The site considered here on InsB, the insertion element iso-IS1n protein of Shigella dysenteriae, poses a problem of mixed chemistry. Nonpolar side chains lie among lysines and exposed backbone groups, so a binder must cover oily surface without depriving polar groups of partners.

Target sequence: MALICELDEQWSFVGSKARQHWLWYAYNTKTGGVLAYTFGPRTDETCRELLALLTPFNIGMLTSDDWGSYGREVPKDKHLTGKIFTQRIERNNLTLRTRIKRLARKTICFSRSVEIHEKVIGTFIEKHMFY

Starting minibinder, 94 residues: NDPNSPAARRRARLMRRDADRALRRLLRDVPEEQAPLRKFLRIVIQMVRRAPTVYDVQDTLEQTLILLRAIPRGIAREIDRFLRRATYKYVLNQ

Modelled complex:
């Protein structure tokens, strides 16, 4: 069964705003469940890593914003960009993006370690991946 | 009940054909300046053409409707109307 998924990313920082930290994830637009996630800088290499994690899924369509790495790395025959398709796709009852953002802010307050920051966020995502 | 039976495969082929025709009629009426919407419909057509069962065609159109909530209601209404009729014809009415 072919899936429609959305690619998204969130930044934060660990210790200093000069030390930006990025979470990348893909979610099923029908269910709101997370299909894959990774951490890394905003580069084409991190984009390729996320796409490789999606290989086990039969993806029929990928939606994203207009960021250049998505345009270079996502197969063009399946890739759809634009605010009309990524804006206001309601995730049921919860905005996963907002909950991850709140958790990232809380982790900054308690930890200056990238490893702890990633572990807290990763544990939360894995708890919600199969909704 | 067997999704690989000749009868089930024929139903899937007919449903894919009918869905393809309906989607191409919709695509024809979308103005050229709405390129993102035209590309969206072209991708949906490809997903329908690759769907092996009537249930996969049904699921593709349901996912499409979820995305179309933020787009002109005329297109969503036509896809929803097709989905209801085709579900009755090819999925339920056996």
């Amino acid at each position: 069964m072919a899936l429609i998924c959305e690619l998204d990313e969130q930044w934060s920082f660990v210790g200093s705003k000069a030390r930006q930290h990025w979470l990348w994830y893909a979610y099923n637009t029908k269910t709101g469940g997370v299909l894959a996630y990774t951490f890394g800088p905003r580069t084409d290499e991190t984009c390729r890593e996320l796409l490789a994690l999606l290989t086990p899924f039969n993806i029929g369509m990928l939606t994203s914003d207009d960021w250049g790495s998505y345009g270079r790395e996502v197969p063009k025959d399946k890739h759809l960009t634009g605010k009309i398709f990524t804006q206001r796709i309601e995730r049921n009852n919860l905005t996963l993006r907002t909950r991850i953002k709140r958790l990232a802010r809380k982790t900054i307050c308690f930890s200056r370690s990238v490893e702890i920051h990633e572990k807290v966020i990763g544990t939360f995502i894995e708890k919600h991946m199969f909704y | 009940n067997d999704p690989n039976s000749p009868a089930a495969r024929r139903r899937a082929r007919l449903m894919r054909r009918d869905a393809d025709r309906a989607l191409r009629r919709l695509l024809r009426d979308v103005p050229e300046e709405q390129a993102p919407l035209r590309k969206f419909l072209r991708i949906v057509i490809q997903m329908v053409r690759r769907a092996p069962t009537v249930y996969d065609v049904q699921d593709t159109l349901e996912q499409t409707l979820i995305l179309l909530r933020a787009i002109p209601r005329g297109i969503a209404r036509e896809i929803d109307r097709f989905l209801r009729r085709a579900t009755y014809k090819y999925v339920l009415n056996q």

Binder helices 2 and 3 face target I4, M61, L80 and F85, with target K30 and K78 alongside. All structures and binding outcomes here are computed predictions, not measurements. Each candidate is made from, and compared with, the best design so far, called the reference.

## Candidate 1: F40M/T60V

Binder F40, in helix 2, rests against target M61, L80 and F85, while T60 in helix 3 has no lasting contact. The F40M/T60V variant gains predicted affinity and becomes the reference.

M40 keeps target L80 and F85, and V60 stays out of contact. Binder P36 now meets target F85, and binder L67 moves from target I4 and I89 to M61 and F85. Flexible methionine may let its neighbors settle around this patch, although its effect cannot be separated from that of T60V.

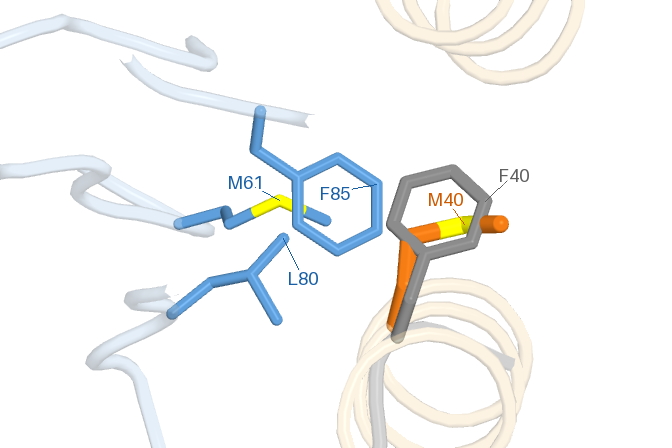
F40M is shown with the old side chain gray, the new one orange, and target M61, L80 and F85 blue. Throughout, dashed lines are the polar contacts of just the one model drawn; the text goes by what most predictions agree on, which may be fewer bonds.

## Candidate 2: M47Y/A70I

Binder M47, in helix 2, lies against target A2, I4, G60 and M61; A70 in helix 3 grazes target I84. The predicted affinity conferred by M47Y/A70I trails far behind that of the reference, which stands.

The binder can no longer be placed reliably, so new contacts are unknown. A rigid ring may fit poorly where methionine bends, or isoleucine may crowd position 70.

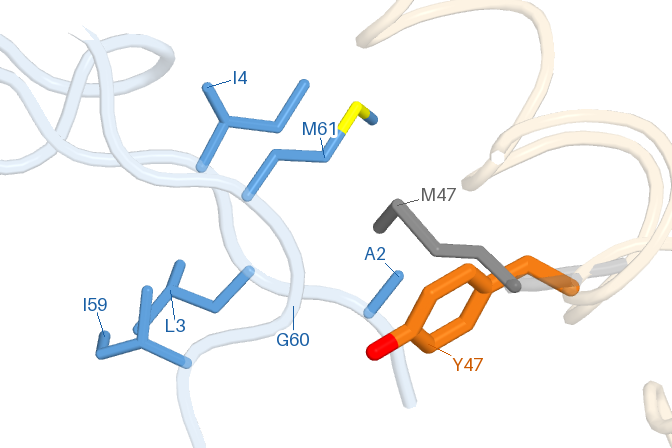
M47Y is shown with target A2, I4, G60, M61 and their neighbors.

## Candidate 3: P36Y/L67Y

Binder P36, in helix 2, touches target F85, and L67 in helix 3 touches target M61 and F85. For P36Y/L67Y, the predicted outcome is a loss of affinity, and neither edit is kept.

The binder shifts. Y36 only brushes target L80, while Y67 turns to target T29 and K30, hydrogen-bonding to the latter's backbone. Binder L68 picks up target I4 and M61, but binder M40 and M47 lose some packing, and binder R50 approaches the likewise positive target K78. The new contacts apparently fail to repay this disruption.

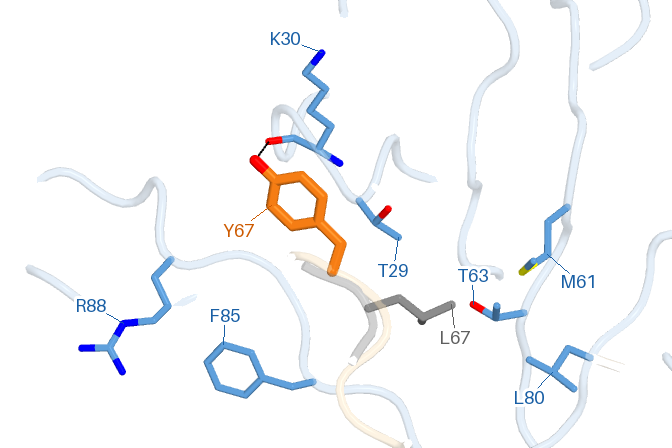
L67Y is shown among target residues including T29, K30, M61 and F85.

## Candidate 4: V44M/T64D

Binder V44 in helix 2 lightly touches target M61, as T64 in helix 3 does target I4. Modelled binding after V44M/T64D moves downward, leaving the reference unchanged.

Both new side chains remain marginal contacts. Binder L67 trades target M61 and F85 for I4, and binder E62 loses its salt bridge to target K30. Aspartate may be costly beside nonpolar surface, where its charge has less access to water.

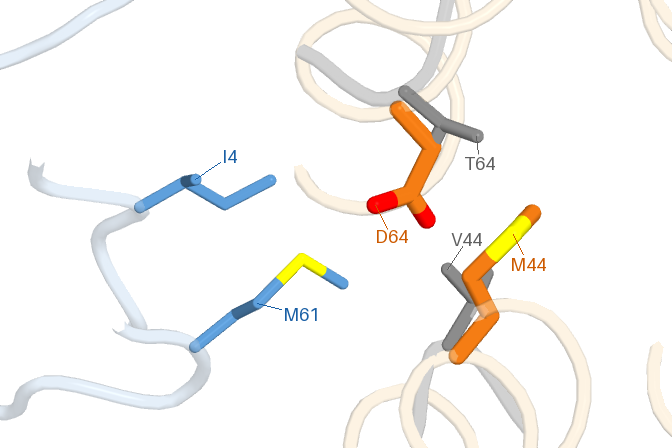
V44M/T64D is shown with target I4 and M61.

## Candidate 5: P36Q/I43W

The binder is changed by P36Q/I43W in helix 2, where P36 meets target F85 and I43 meets target M61 and K78. What follows is a large predicted impairment of binding, and the edits are dropped.

No dependable bound arrangement emerges. Tryptophan plausibly overfills the space that isoleucine occupies, though glutamine may contribute.

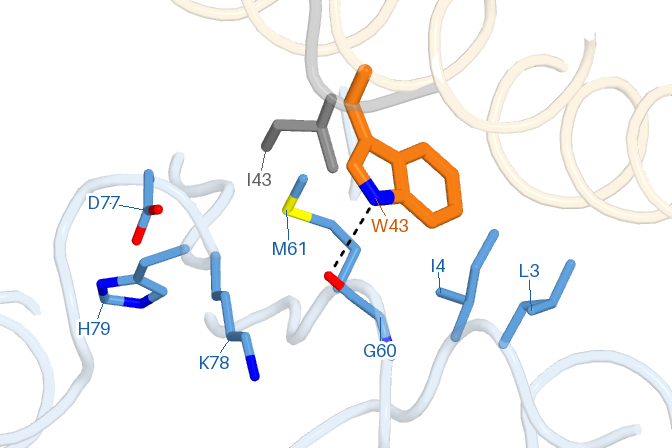
I43W is shown among target residues including G60, M61, K78 and H79.

## Candidate 6: P36K/A70G

Binder P36 still contacts target F85, and binder A70 just reaches target I84. P36K/A70G slightly favors predicted binding, and this candidate becomes the reference.

K36 forms a salt bridge with target D66, hydrogen-bonds to target T81 and lies along target G82 and F85. G70 makes a backbone hydrogen bond with target R88. Lysine's hydrocarbon stem and charged tip seem suited to this mixed surface, but either edit could supply the small gain.

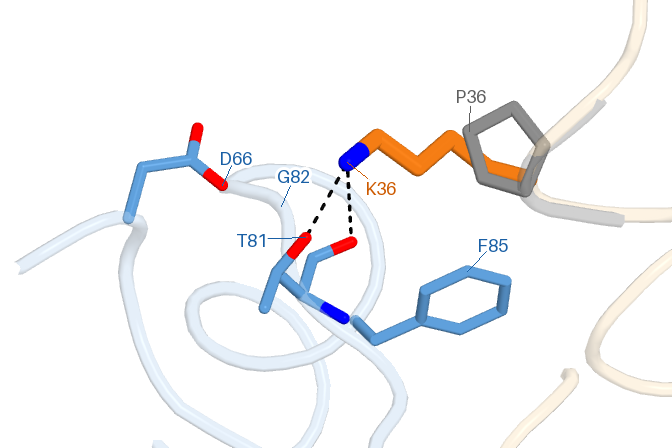
P36K is shown with target D66, T81, G82 and F85.

## Candidate 7: D59E/L67M

In helix 3, binder D59 touches target M1 and pairs with target K30; binder L67 now contacts target M61, F85 and I89. The D59E/L67M variant loses predicted affinity and is set aside.

E59 preserves the salt bridge, but M67 retains only target M61. Binder M47 loses target A2 and I4, and binder E62 loses its pairing with target K30. Even conservative edits can thin an interface, which probably explains this loss.

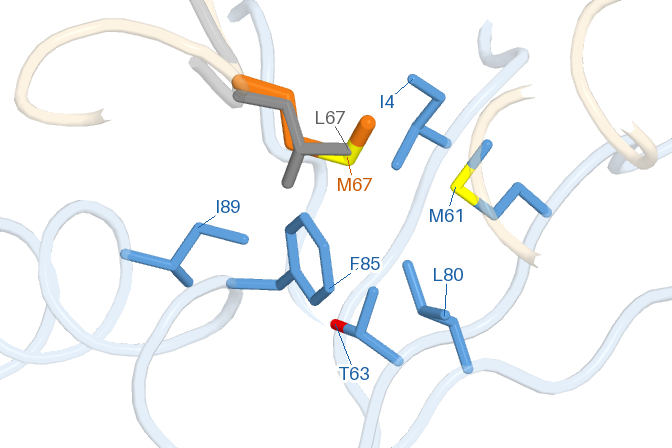
L67M is shown among target residues including M61, F85 and I89.

## Candidate 8: I43R/I71D

Binder I43 sits against target M61 and K78, and binder I71, in a loop, against target I84, F85 and R88. The computed affinity with I43R/I71D falls far short of the reference, so both isoleucines stay.

The binder's position becomes uncertain. Both edits put charge where nonpolar packing had been, a likely penalty, and arginine might also repel target K78.

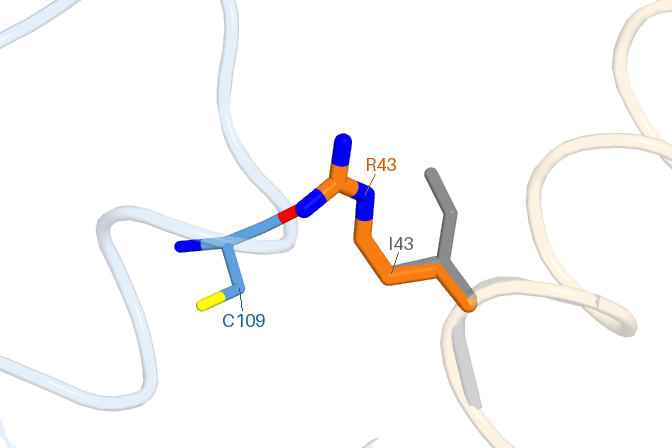
I43R is shown with target C109, the old binder overlaid on the new pose.

## Candidate 9: A8G/R49A

Neither binder A8 in helix 1 nor R49 in helix 2 touches the target consistently. For A8G/R49A, the prediction is a gain of affinity, and both edits enter the reference.

The new residues also make no lasting contact, and binder I71 loses target F85. The contacts do not explain this gain; an indirect effect on the binder's shape or charge is possible.

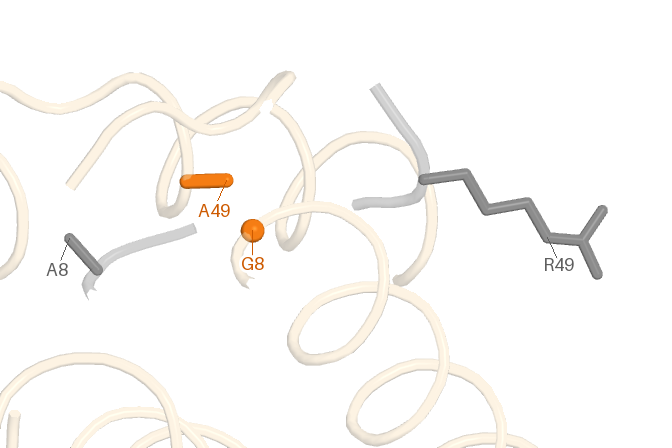
A8G/R49A is shown with the old binder overlaid on the new pose and no target residue near enough to draw.

## Candidate 10: K36D/G70A

In the current reference, binder K36 contacts only target F85, and binder G70 skims target I84 and Q87. After K36D/G70A, modelled binding declines, and the reference holds.

D36 lies against target G82 and F85, while A70 grazes target I84 and I89. A negative charge may be less welcome near target D66, although the lysine's salt bridge is absent from this reference and the restored alanine could also matter.

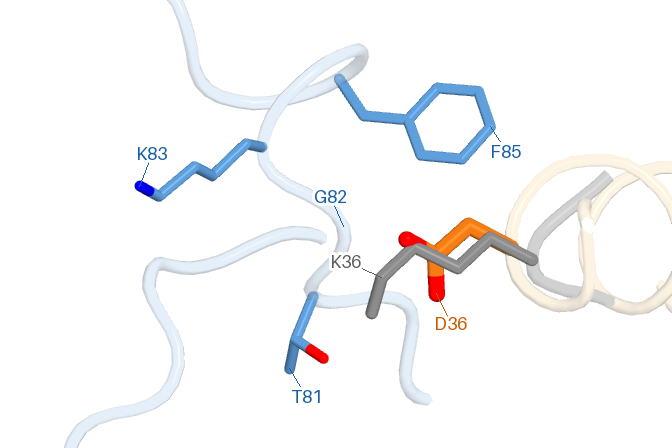
K36D is shown with target T81, G82, K83 and F85.

## Candidate 11: K39Y/M47F

K39Y/M47F alters helix 2. Binder K39 hydrogen-bonds to the backbone of target K76 and H79 and leans on L80; binder M47 covers target A2, I4, G60 and M61. Predicted binding is severely impaired, and the edits are discarded.

There is no trustworthy complex to inspect. Tyrosine probably cannot reproduce the bonds made by lysine's ammonium group, and a ring may again suit position 47 poorly.

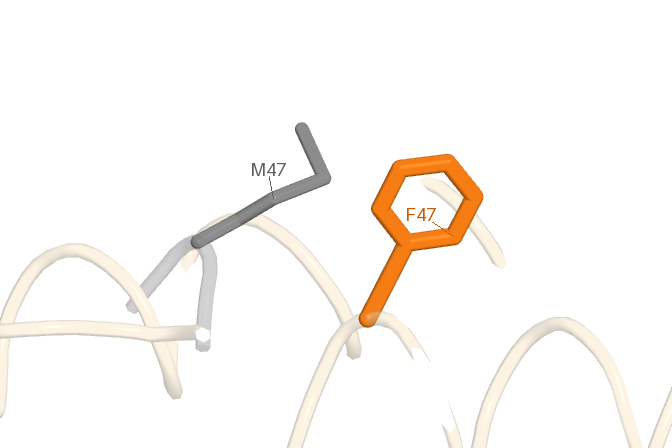
M47F is shown with the old binder overlaid on the new pose and no target residue within drawing range.

## Candidate 12: K36E/Y55E

Binder K36 touches target F85, and Y55 in helix 3 touches target M1. K36E/Y55E slightly disfavors predicted binding and is not carried forward.

E36 contacts target G82, I84 and F85 and hydrogen-bonds to the backbone of target K83. E55 leaves target M1, which binder D56 takes up, and binder R50 nears target K78. Added contacts may nearly offset the lost tyrosine packing and the charge repulsion.

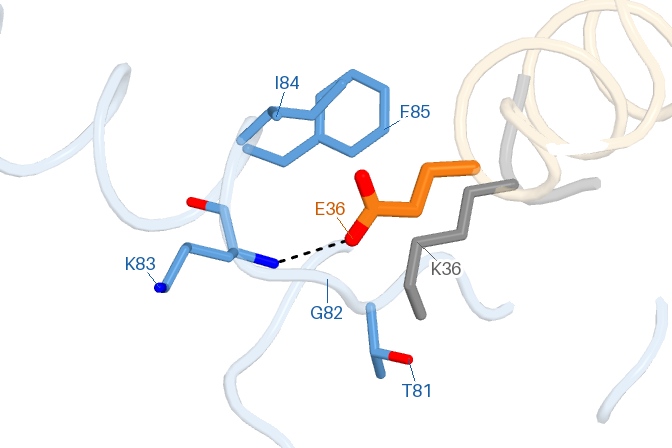
K36E is shown with target T81, G82, K83, I84 and F85.

## Candidate 13: T64I/L67H

Binder T64 brushes target I4, while binder L67 rests on target M61 and F85. The T64I/L67H variant loses a great deal of predicted affinity, and the reference remains.

The docking is too uncertain to assign contacts. Polar histidine is probably a poor substitute for leucine on this oily patch, though extra bulk at position 64 may also interfere.

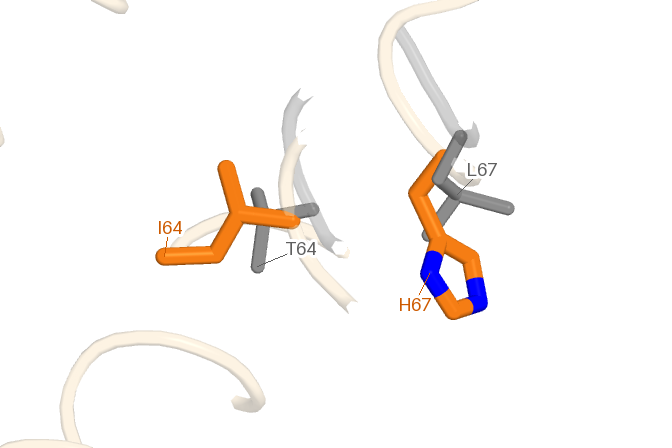
T64I/L67H is shown with the old binder overlaid on the new pose and no target residue close enough to appear.

## Candidate 14: V44I/E62W

Binder V44 scarcely reaches target M61, and E62 in helix 3 forms a salt bridge with target K30. The expected affinity conferred by V44I/E62W trails that of the reference, which is retained.

I44 meets target M61 more fully, and W62 lies against target K30 without pairing its charge. Losing that pairing may outweigh the added packing, even though binder K36 regains its bridge to target D66.

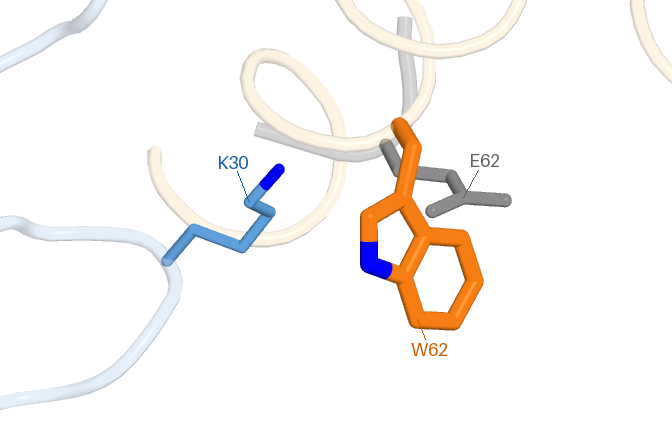
E62W is shown with target K30.

## What the predictions favor

The best design is candidate 9, carrying A8G/P36K/F40M/R49A/T60V/A70G. Its predicted binding is far better than that of the start, and its interface is modelled with moderate confidence.

Final sequence: NDPNSPAGRRRARLMRRDADRALRRLLRDVPEEQAKLRKMLRIVIQMVARAPTVYDVQDVLEQTLILLRGIPRGIAREIDRFLRRATYKYVLNQ

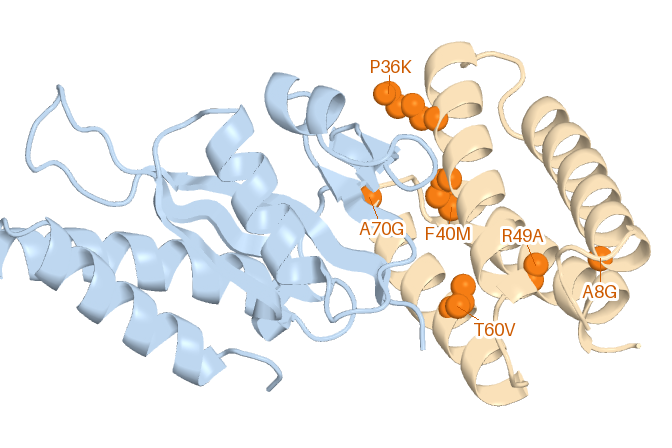
The final complex is shown with the target pale blue, the binder pale orange and side chains that differ from the start as orange spheres.

Because the edits come in pairs, preferences at single positions are inferences. The predictions favor a core of medium-sized, nonaromatic, nonpolar binder side chains: M40 on target L80 and F85, I43 on target M61 and K78, M47 on target A2, I4, G60 and M61, L67 on target M61 and F85, and I71 on target I84.

Around this core, they favor keeping polar partners. Binder K39 and Q63 hydrogen-bond to target backbone, and the acidic binder D59 and E62 pair with target K30. Lysine at binder position 36 with glycine at 70 offers a slight advantage, and positions outside the interface can matter too.

The changes to avoid are those seen in the poorer predictions: aromatic rings at binder positions 39, 43, 47 or 67, charges at 43, 64 or 71, loss of the acid at 62 and, more tentatively, an acid at 36.